# Fitting a minibinder to the DNA-binding domain of a bacterial methyltransferase

Arginine poses an awkward problem for a binder: its charged tip needs water or hydrogen-bond acceptors, while its long stem can rest against nonpolar groups. This site, on a bacterial methylated-DNA-[protein]-cysteine S-methyltransferase DNA binding domain-containing protein, presented several arginines among serines, prolines and glycines.

Target sequence: MGKTSSDPRTQRILATVDDIPIGQVATYGQVACEAGLPGRARLVGQVLAELPRGSCLPWHRVLSASGAISSRPGPGPAEQQKKLRAEGVRFNRSGRVNLKDCAWDPRPSR

Starting minibinder, 84 residues: HESLEEVIDEYYEEMPLVLDDEEFNAIKSLEDKARYIIKIEEKLIKSYRKSLKEYKDDEEARELLENLIREEKRKRERLLRFLQ

Co-folded model of the target and the binder:
């Protein structure tokens, strides 16, 4: 809670994740880039891992670069899949999302 | 013809939620980094098998957990080939 809640980098990451629309996904690297922190994908993972249980932030919309739910112990992976499936995101038989189908594009139309 | 370093770098990028950056970067040899990752993969497999017992009536959660186990086993076997 303490230090991370006031860190400008943490605030930018949280704001970026909050912007991902329902039914779309982003990778950790994309979130880092959009937060103005290119190359800091692992920082994004650390910030999301520290979220309190029951957070309203759409942390479930963040996936690995391969479209996979990131490995971690406990119930988070099953919860993440359930939330994404409820939003219409499809997983293939290997448990991966096709990022071309539902990846977030935050840029205005060109 | 992939190298051990390339596989380790791939897994480091894929595992942002479980690899401790300070512990990982303190390990000097590629072989010891591989052993560190294998240890994490084995703990994940054990955790997922335990979770399967807790999700008896949730077919989607069970399928995900079985896929996660298969993926961690595949990662472990890939690394083990470099350590023989």
């Amino acid at each position: 809670m303490g230090k991370t809640s006031s860190d400008p980098r943490t605030q930018r990451i949280l704001a970026t994740v909050d912007d991902i629309p329902i039914g779309q996904v982003a990778t950790y690297g994309q979130v880092a880039c959009e937060a103005g922190l290119p190359g800091r994908a692992r920082l994004v993972g650390q910030v999301l891992a520290e979220l309190p249980r029951g957070s309203c932030l759409p942390w479930h919309r963040v996936l690995s670069a391969s479209g996979a739910i990131s490995s971690r112990p406990g119930p988070g992976p099953a919860e993440q899949q359930k939330k994404l499936r409820a939003e219409g995101v499809r997983f293939n038989r290997s448990g991966r999302v096709n990022l071309k189908d539902c990846a977030w594009d935050p840029r205005p139309s060109r | 013809h992939e190298s051990l370093e390339e596989v380790i770098d791939e897994y480091y990028e894929e595992m942002p939620l479980v690899l401790d950056d300070e512990e990982f970067n303190a390990i000097k040899s590629l072989e010891d980094k591989a052993r560190y990752i294998i240890k994490i993969e084995e703990k994940l497999i054990k955790s997922y098998r335990k979770s399967l017992k807790e999700y008896k009536d949730d077919e989607e959660a069970r399928e995900l957990l079985e896929n996660l186990i298969r993926e961690e086993k595949r990662k472990r076997e890939r690394l083990l080939r470099f350590l023989q």

The structures and binding outcomes described here all came from computational prediction, and none was measured. Each mutant was made from the parent sequence, meaning the best design up to that point, and compared with it.

## Around the target's Ser71–Pro73 loop

The first mutant had glutamate in place of Val18, which lay against target Arg72, and methionine in place of Tyr55, which touched target Ala78. The pair was predicted to weaken binding. Met55 reached target Pro75 as well as Ala78, but Glu18 only grazed target Ser71 and Arg72. The acid formed no salt bridge, so the valine's packing may have been lost without compensation.

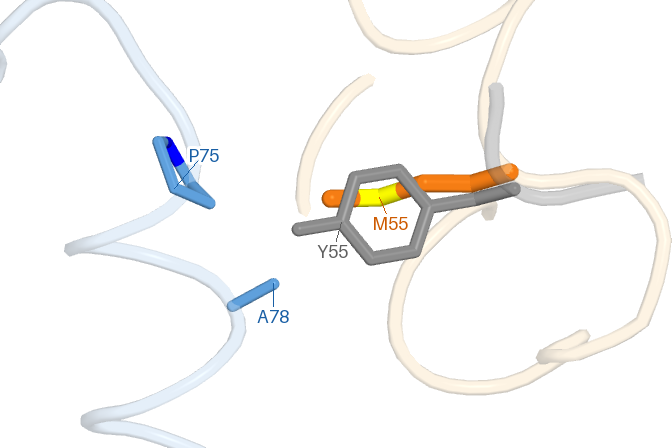
Methionine in place of Tyr55, with the old side chain gray, the new one orange, and target Pro75 and Ala78 blue. Throughout, dashed lines are the polar contacts of just the one model drawn; some don't hold up in repeat predictions, and the text doesn't count them.

Next came lysine in place of Leu19, whose backbone hydrogen-bonded to target Arg42, and leucine in place of Ser47, which sat against target Pro73. This was predicted to be severely deleterious. The binder could not be placed reliably, leaving no contacts to interpret. Crowding of the proline by the larger leucine was one possible cause.

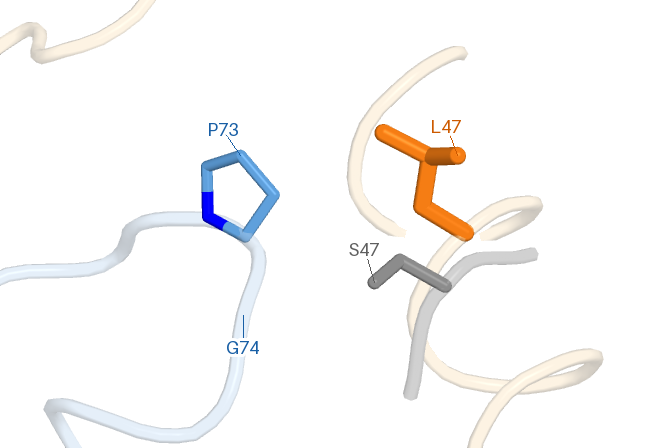
Leucine in place of Ser47, with target Pro73 and Gly74.

Lysine in place of Glu14, which skimmed target Ser70, was paired with valine in place of Leu44, which covered target Ser71, Arg72 and Pro73. The prediction was neutral. Lys14 made no lasting contact, and Val44 kept Arg72 and Pro73. Binder Tyr48 gained a hydrogen bond to target Ser71 and contact with Pro77, perhaps making up for the shorter side chain.

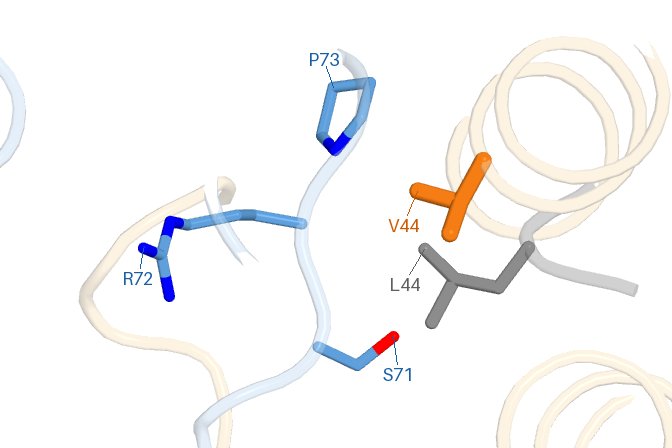
Valine in place of Leu44, with target Ser71, Arg72 and Pro73.

Binder helix 4 then received valine in place of Glu71, which brushed target Arg96, and tyrosine in place of Glu72, which hydrogen-bonded to target Ser71. These mutations were predicted to be harmful. No dependable arrangement of the complex emerged, so the cause stayed uncertain, though losing two acids near a basic surface could have contributed.

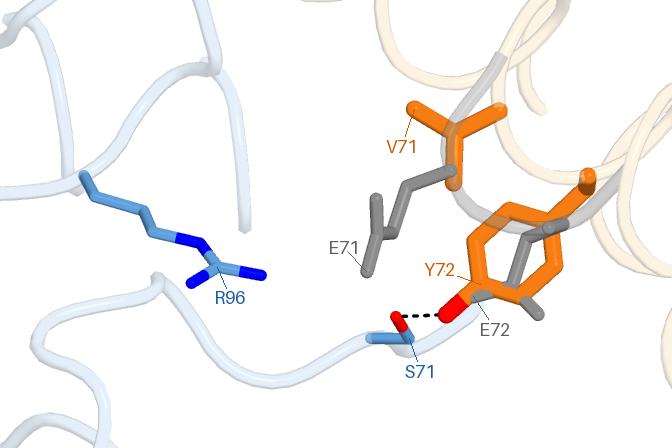
Tyrosine in place of Glu72 and valine in place of Glu71, with target Ser71 and Arg96.

Another mutant carried methionine in place of Glu10, which had no stable target contact, and histidine in place of Tyr48, a helix 3 residue that leaned on target Arg72 and hydrogen-bonded to its backbone. It was predicted to strengthen binding greatly and became the parent sequence. His48 hydrogen-bonded to target Ser71, and binder Leu68 now touched that serine too. The smaller ring may have let the loop settle more snugly. Met10 made no steady contact, but an indirect contribution could not be excluded.

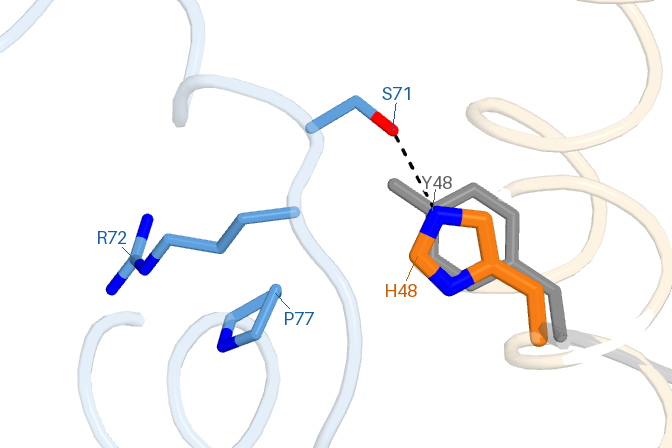
Histidine in place of Tyr48, with target Ser71, Arg72 and Pro77.

Glutamate in place of Leu17, a loop residue spanning target Tyr28, Gly45, Ala49, Ser70 and Arg72, came with glutamine in place of His48, the partner of target Ser71. The combination was predicted to be harmless, and the parent sequence stayed. Glu17 covered less of the target but hydrogen-bonded to Tyr28 and formed a salt bridge with Arg72, while Gln48 bonded to Ser71 and the Arg72 backbone. Polar contacts apparently stood in for lost packing.

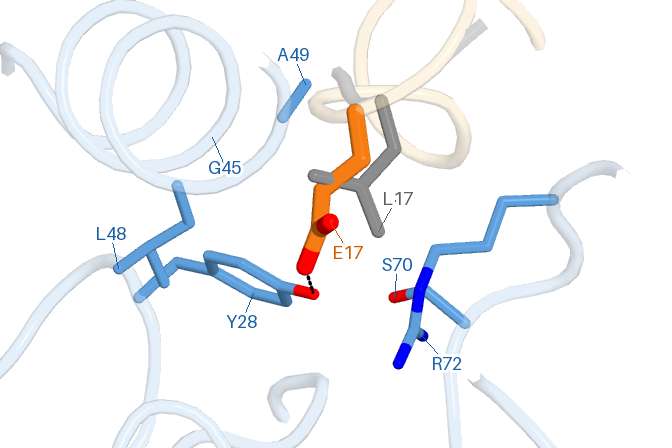
Glutamate in place of Leu17, with target residues including Tyr28, Gly45 and Arg72.

## Target Arg42 and the Pro77–Arg85 helix

Tyrosine in place of Leu19, with its backbone bond to target Arg42, was tried alongside threonine in place of Ser51, which lightly touched target Gly74. Predicted binding was essentially unchanged. Tyr19 exchanged the hydrogen bond for packing against Arg42, plausibly an even trade, and Thr51 only skirted target Gly74 and Pro75.

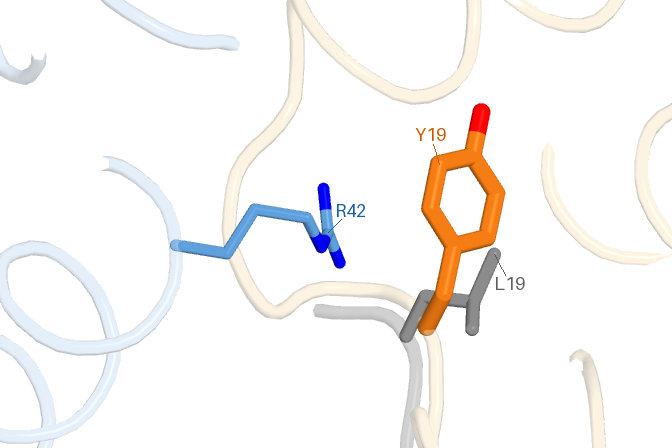
Tyrosine in place of Leu19, with target Arg42.

The next mutant had glutamate in place of Tyr12, which rested on target Arg42 and bonded to it through the backbone, and asparagine in place of Leu68, which lay on target Ser71 and Pro77. A large loss of binding was predicted. Glu12 formed a salt bridge with Arg42 and binder Asn25 gained a hydrogen bond to it, but the backbone bonds from binder positions 12, 15 and 19 disappeared. Asn68 hardly reached Ser71 and left Pro77. Charge pairing seemingly could not repay the lost packing.

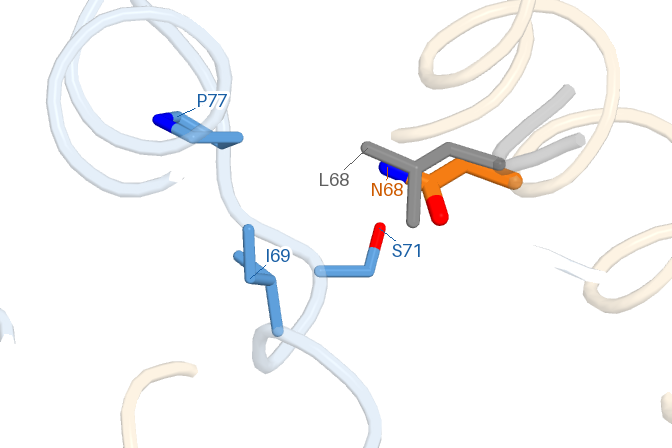
Asparagine in place of Leu68, with target Ile69, Ser71 and Pro77.

Arginine in place of Tyr12, that same neighbour of target Arg42, was combined with aspartate in place of Glu60, which formed a salt bridge with target Arg85. The pair was predicted to be beneficial, and both mutations entered the parent sequence. Asp60 kept the bridge, and Arg12 kept the packing and backbone bond despite bringing like charges together. The contacts did not explain the gain, although a shorter acid might lose less freedom on pairing.

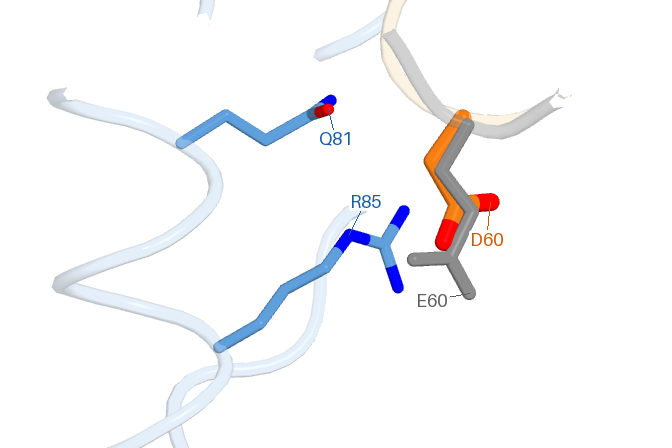
Aspartate in place of Glu60, with target Gln81 and Arg85.

## The binder loop after helix 1 and the helices beside it

Threonine in place of Ser3, which had no persistent target contact, accompanied lysine in place of Pro16, which touched target Tyr28. Their predicted effect was neutral. Thr3 remained unengaged. Lys16 lay along target Tyr28, Ala41 and Arg42, possibly offsetting the loss of binder Met15's backbone bond to Arg42.

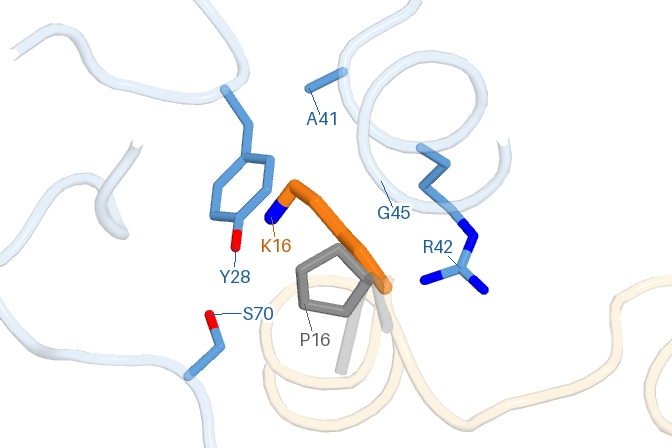
Lysine in place of Pro16, with target residues including Tyr28, Ala41 and Arg42.

Then came tryptophan in place of Glu13, which lay against target Arg42, and tyrosine in place of Met15, whose backbone bonded to it. Binding was predicted to weaken sharply. Both new residues kept those contacts, and binder Asp58 gained a salt bridge with target Lys82, but binder Arg12 lost its packing on Arg42 and Leu17 left target Ser70. The bulky rings may have displaced their neighbours.

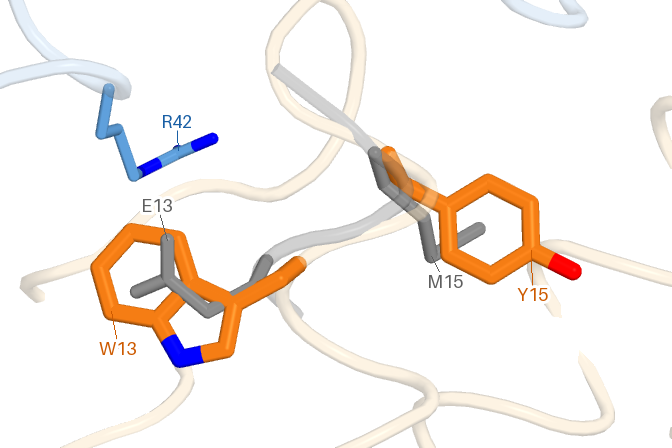
Tyrosine in place of Met15 and tryptophan in place of Glu13, with target Arg42.

Serine in place of Val18, which rested on target Arg72, was joined by valine in place of Asp20, which had no steady target partner. This mutant was predicted to be deleterious. Ser18 merely brushed target Ser71, Val20 found no partner, and binder Arg12 and Leu17 lost packing against target Arg42 and Ala49, respectively. Either mutation might have altered the loop's shape.

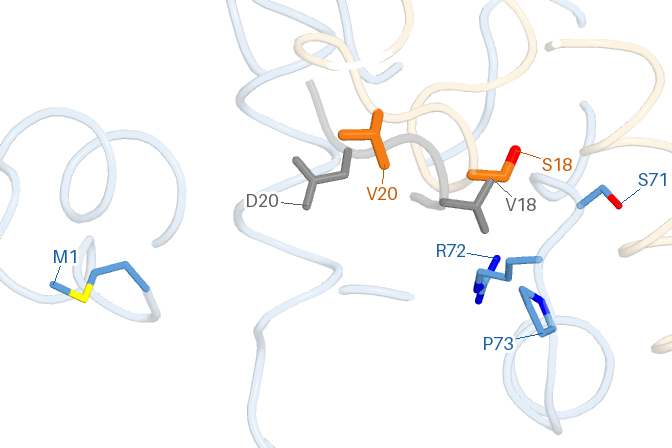
Serine in place of Val18 and valine in place of Asp20, with target residues including Ser71, Arg72 and Pro73.

Isoleucine in place of Asp21, which formed a salt bridge with target Arg42 and a hydrogen bond with Gln46, came with glutamine in place of Leu44, which covered the target's Ser71–Pro73 stretch. Together they were predicted to be very harmful. Ile21 only leaned on Arg42, and binder Met15 and Leu19 lost their backbone bonds to it. Gln44 kept its packing and added hydrogen bonds, making the missing carboxylate the likelier cause, though burying an amide can also be costly.

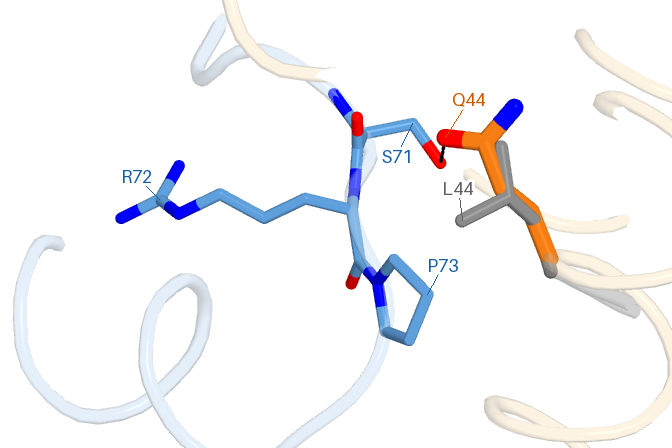
Glutamine in place of Leu44, with target Ser71, Arg72 and Pro73.

Tyrosine in place of Arg12, against target Arg42, was paired with glycine in place of Leu17, which stretched between target Tyr28 and Arg72. The change was predicted to be harmless but no improvement. Gly17 scarcely met the target, and binder Met15 and Leu19 lost their backbone bonds to Arg42. Tyr12 added a hydrogen bond to that arginine and binder Pro16 shifted onto target Arg42 and Gly45, which may have compensated.

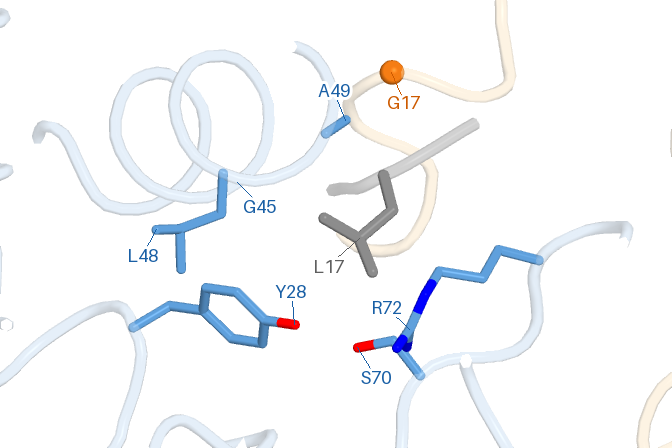
Glycine in place of Leu17, with target residues including Tyr28, Gly45, Ala49 and Arg72.

## Binder helix 4 together with the loop

Tyrosine in place of Asp20, which lacked a stable target contact, was tested with isoleucine in place of Leu64, which nestled among target Ile69, Pro77 and Gln81. The prediction was strongly deleterious. Tyr20 just reached target Gln46, Ile64 traded Pro77 for Ala78, and binder Leu17 left target Ala49. A beta-branched residue may have suited the helix poorly, or the loop may have depended on its aspartate.

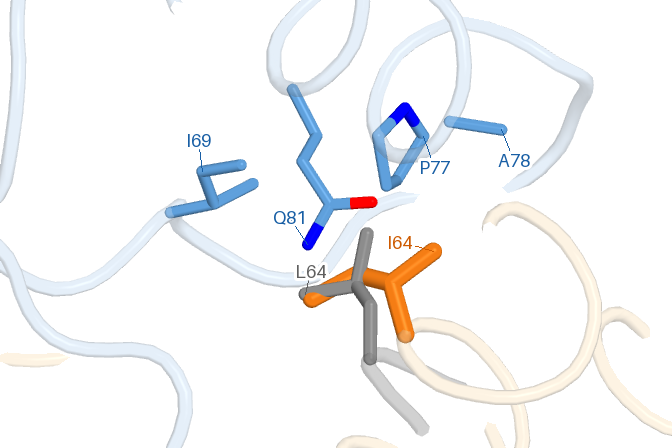
Isoleucine in place of Leu64, with target Ile69, Pro77, Ala78 and Gln81.

Glutamate in place of Val18, next to target Arg72, was also combined with glutamine in place of Glu72, a hydrogen-bond partner of target Ser71. This was predicted to weaken binding greatly. Glu18 lay on target Arg72 and Pro73 without a salt bridge, and Gln72 touched Ser71 without bonding. Binder Leu17 lost some packing and Ser47 its bond to the target Gly74 backbone, suggesting a looser fit despite a new salt bridge from binder Glu71 to target Arg96.

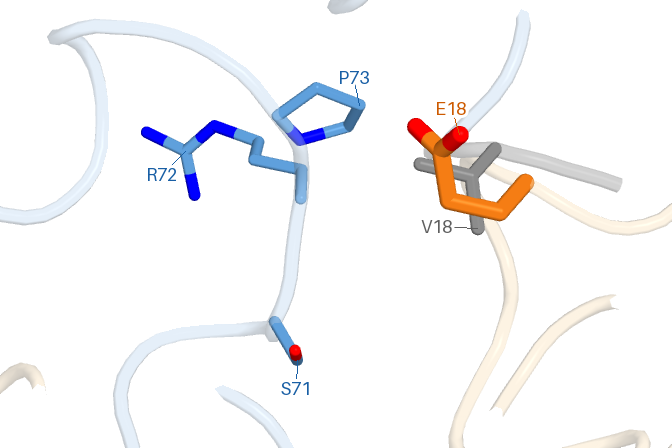
Glutamate in place of Val18, with target Ser71, Arg72 and Pro73.

## The whole interface

The best design carried methionine in place of Glu10, arginine in place of Tyr12, histidine in place of Tyr48 and aspartate in place of Glu60. It was predicted to bind far better than the start, with a confidently modelled interface.

Final sequence: HESLEEVIDMYREEMPLVLDDEEFNAIKSLEDKARYIIKIEEKLIKSHRKSLKEYKDDEDARELLENLIREEKRKRERLLRFLQ

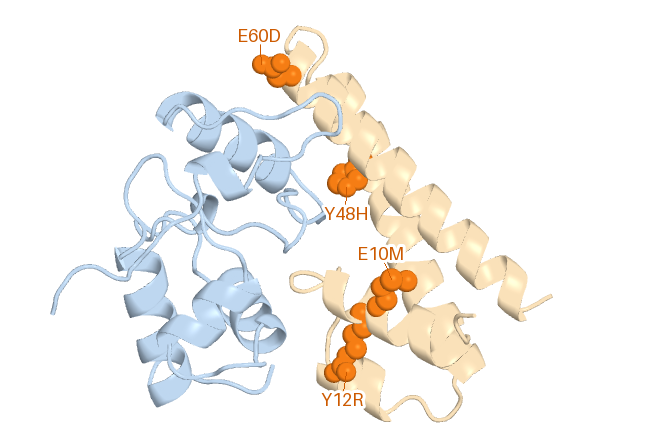
The final complex, with the target pale blue, the binder pale orange and side chains that differ from the start as orange spheres.

Mutations always came in pairs, so preferences at single positions remained inferences. Around target Ser71, the predictions favored hydrogen-bond partners: histidine or glutamine at binder position 48 and glutamate at 72. They favored aspartates at binder positions 21 and 60, facing target Arg42 and Arg85. For packing, they favored leucines at 64 and 68 over target Pro77, valine at 18 against target Arg72, and leucine or valine at 44 with a small serine at 47 beside target Pro73.

Binder positions 16 and 17 tolerated very different residues, and 12 accepted arginine or tyrosine. The predictions argued against large aromatics at 13 and 15 together, polar residues at 18 or 68, and replacing Asp20 or Asp21. They also gave no support to adding acids simply because an arginine was near: glutamate at 12, 17 or 18 never appeared in an improved mutant.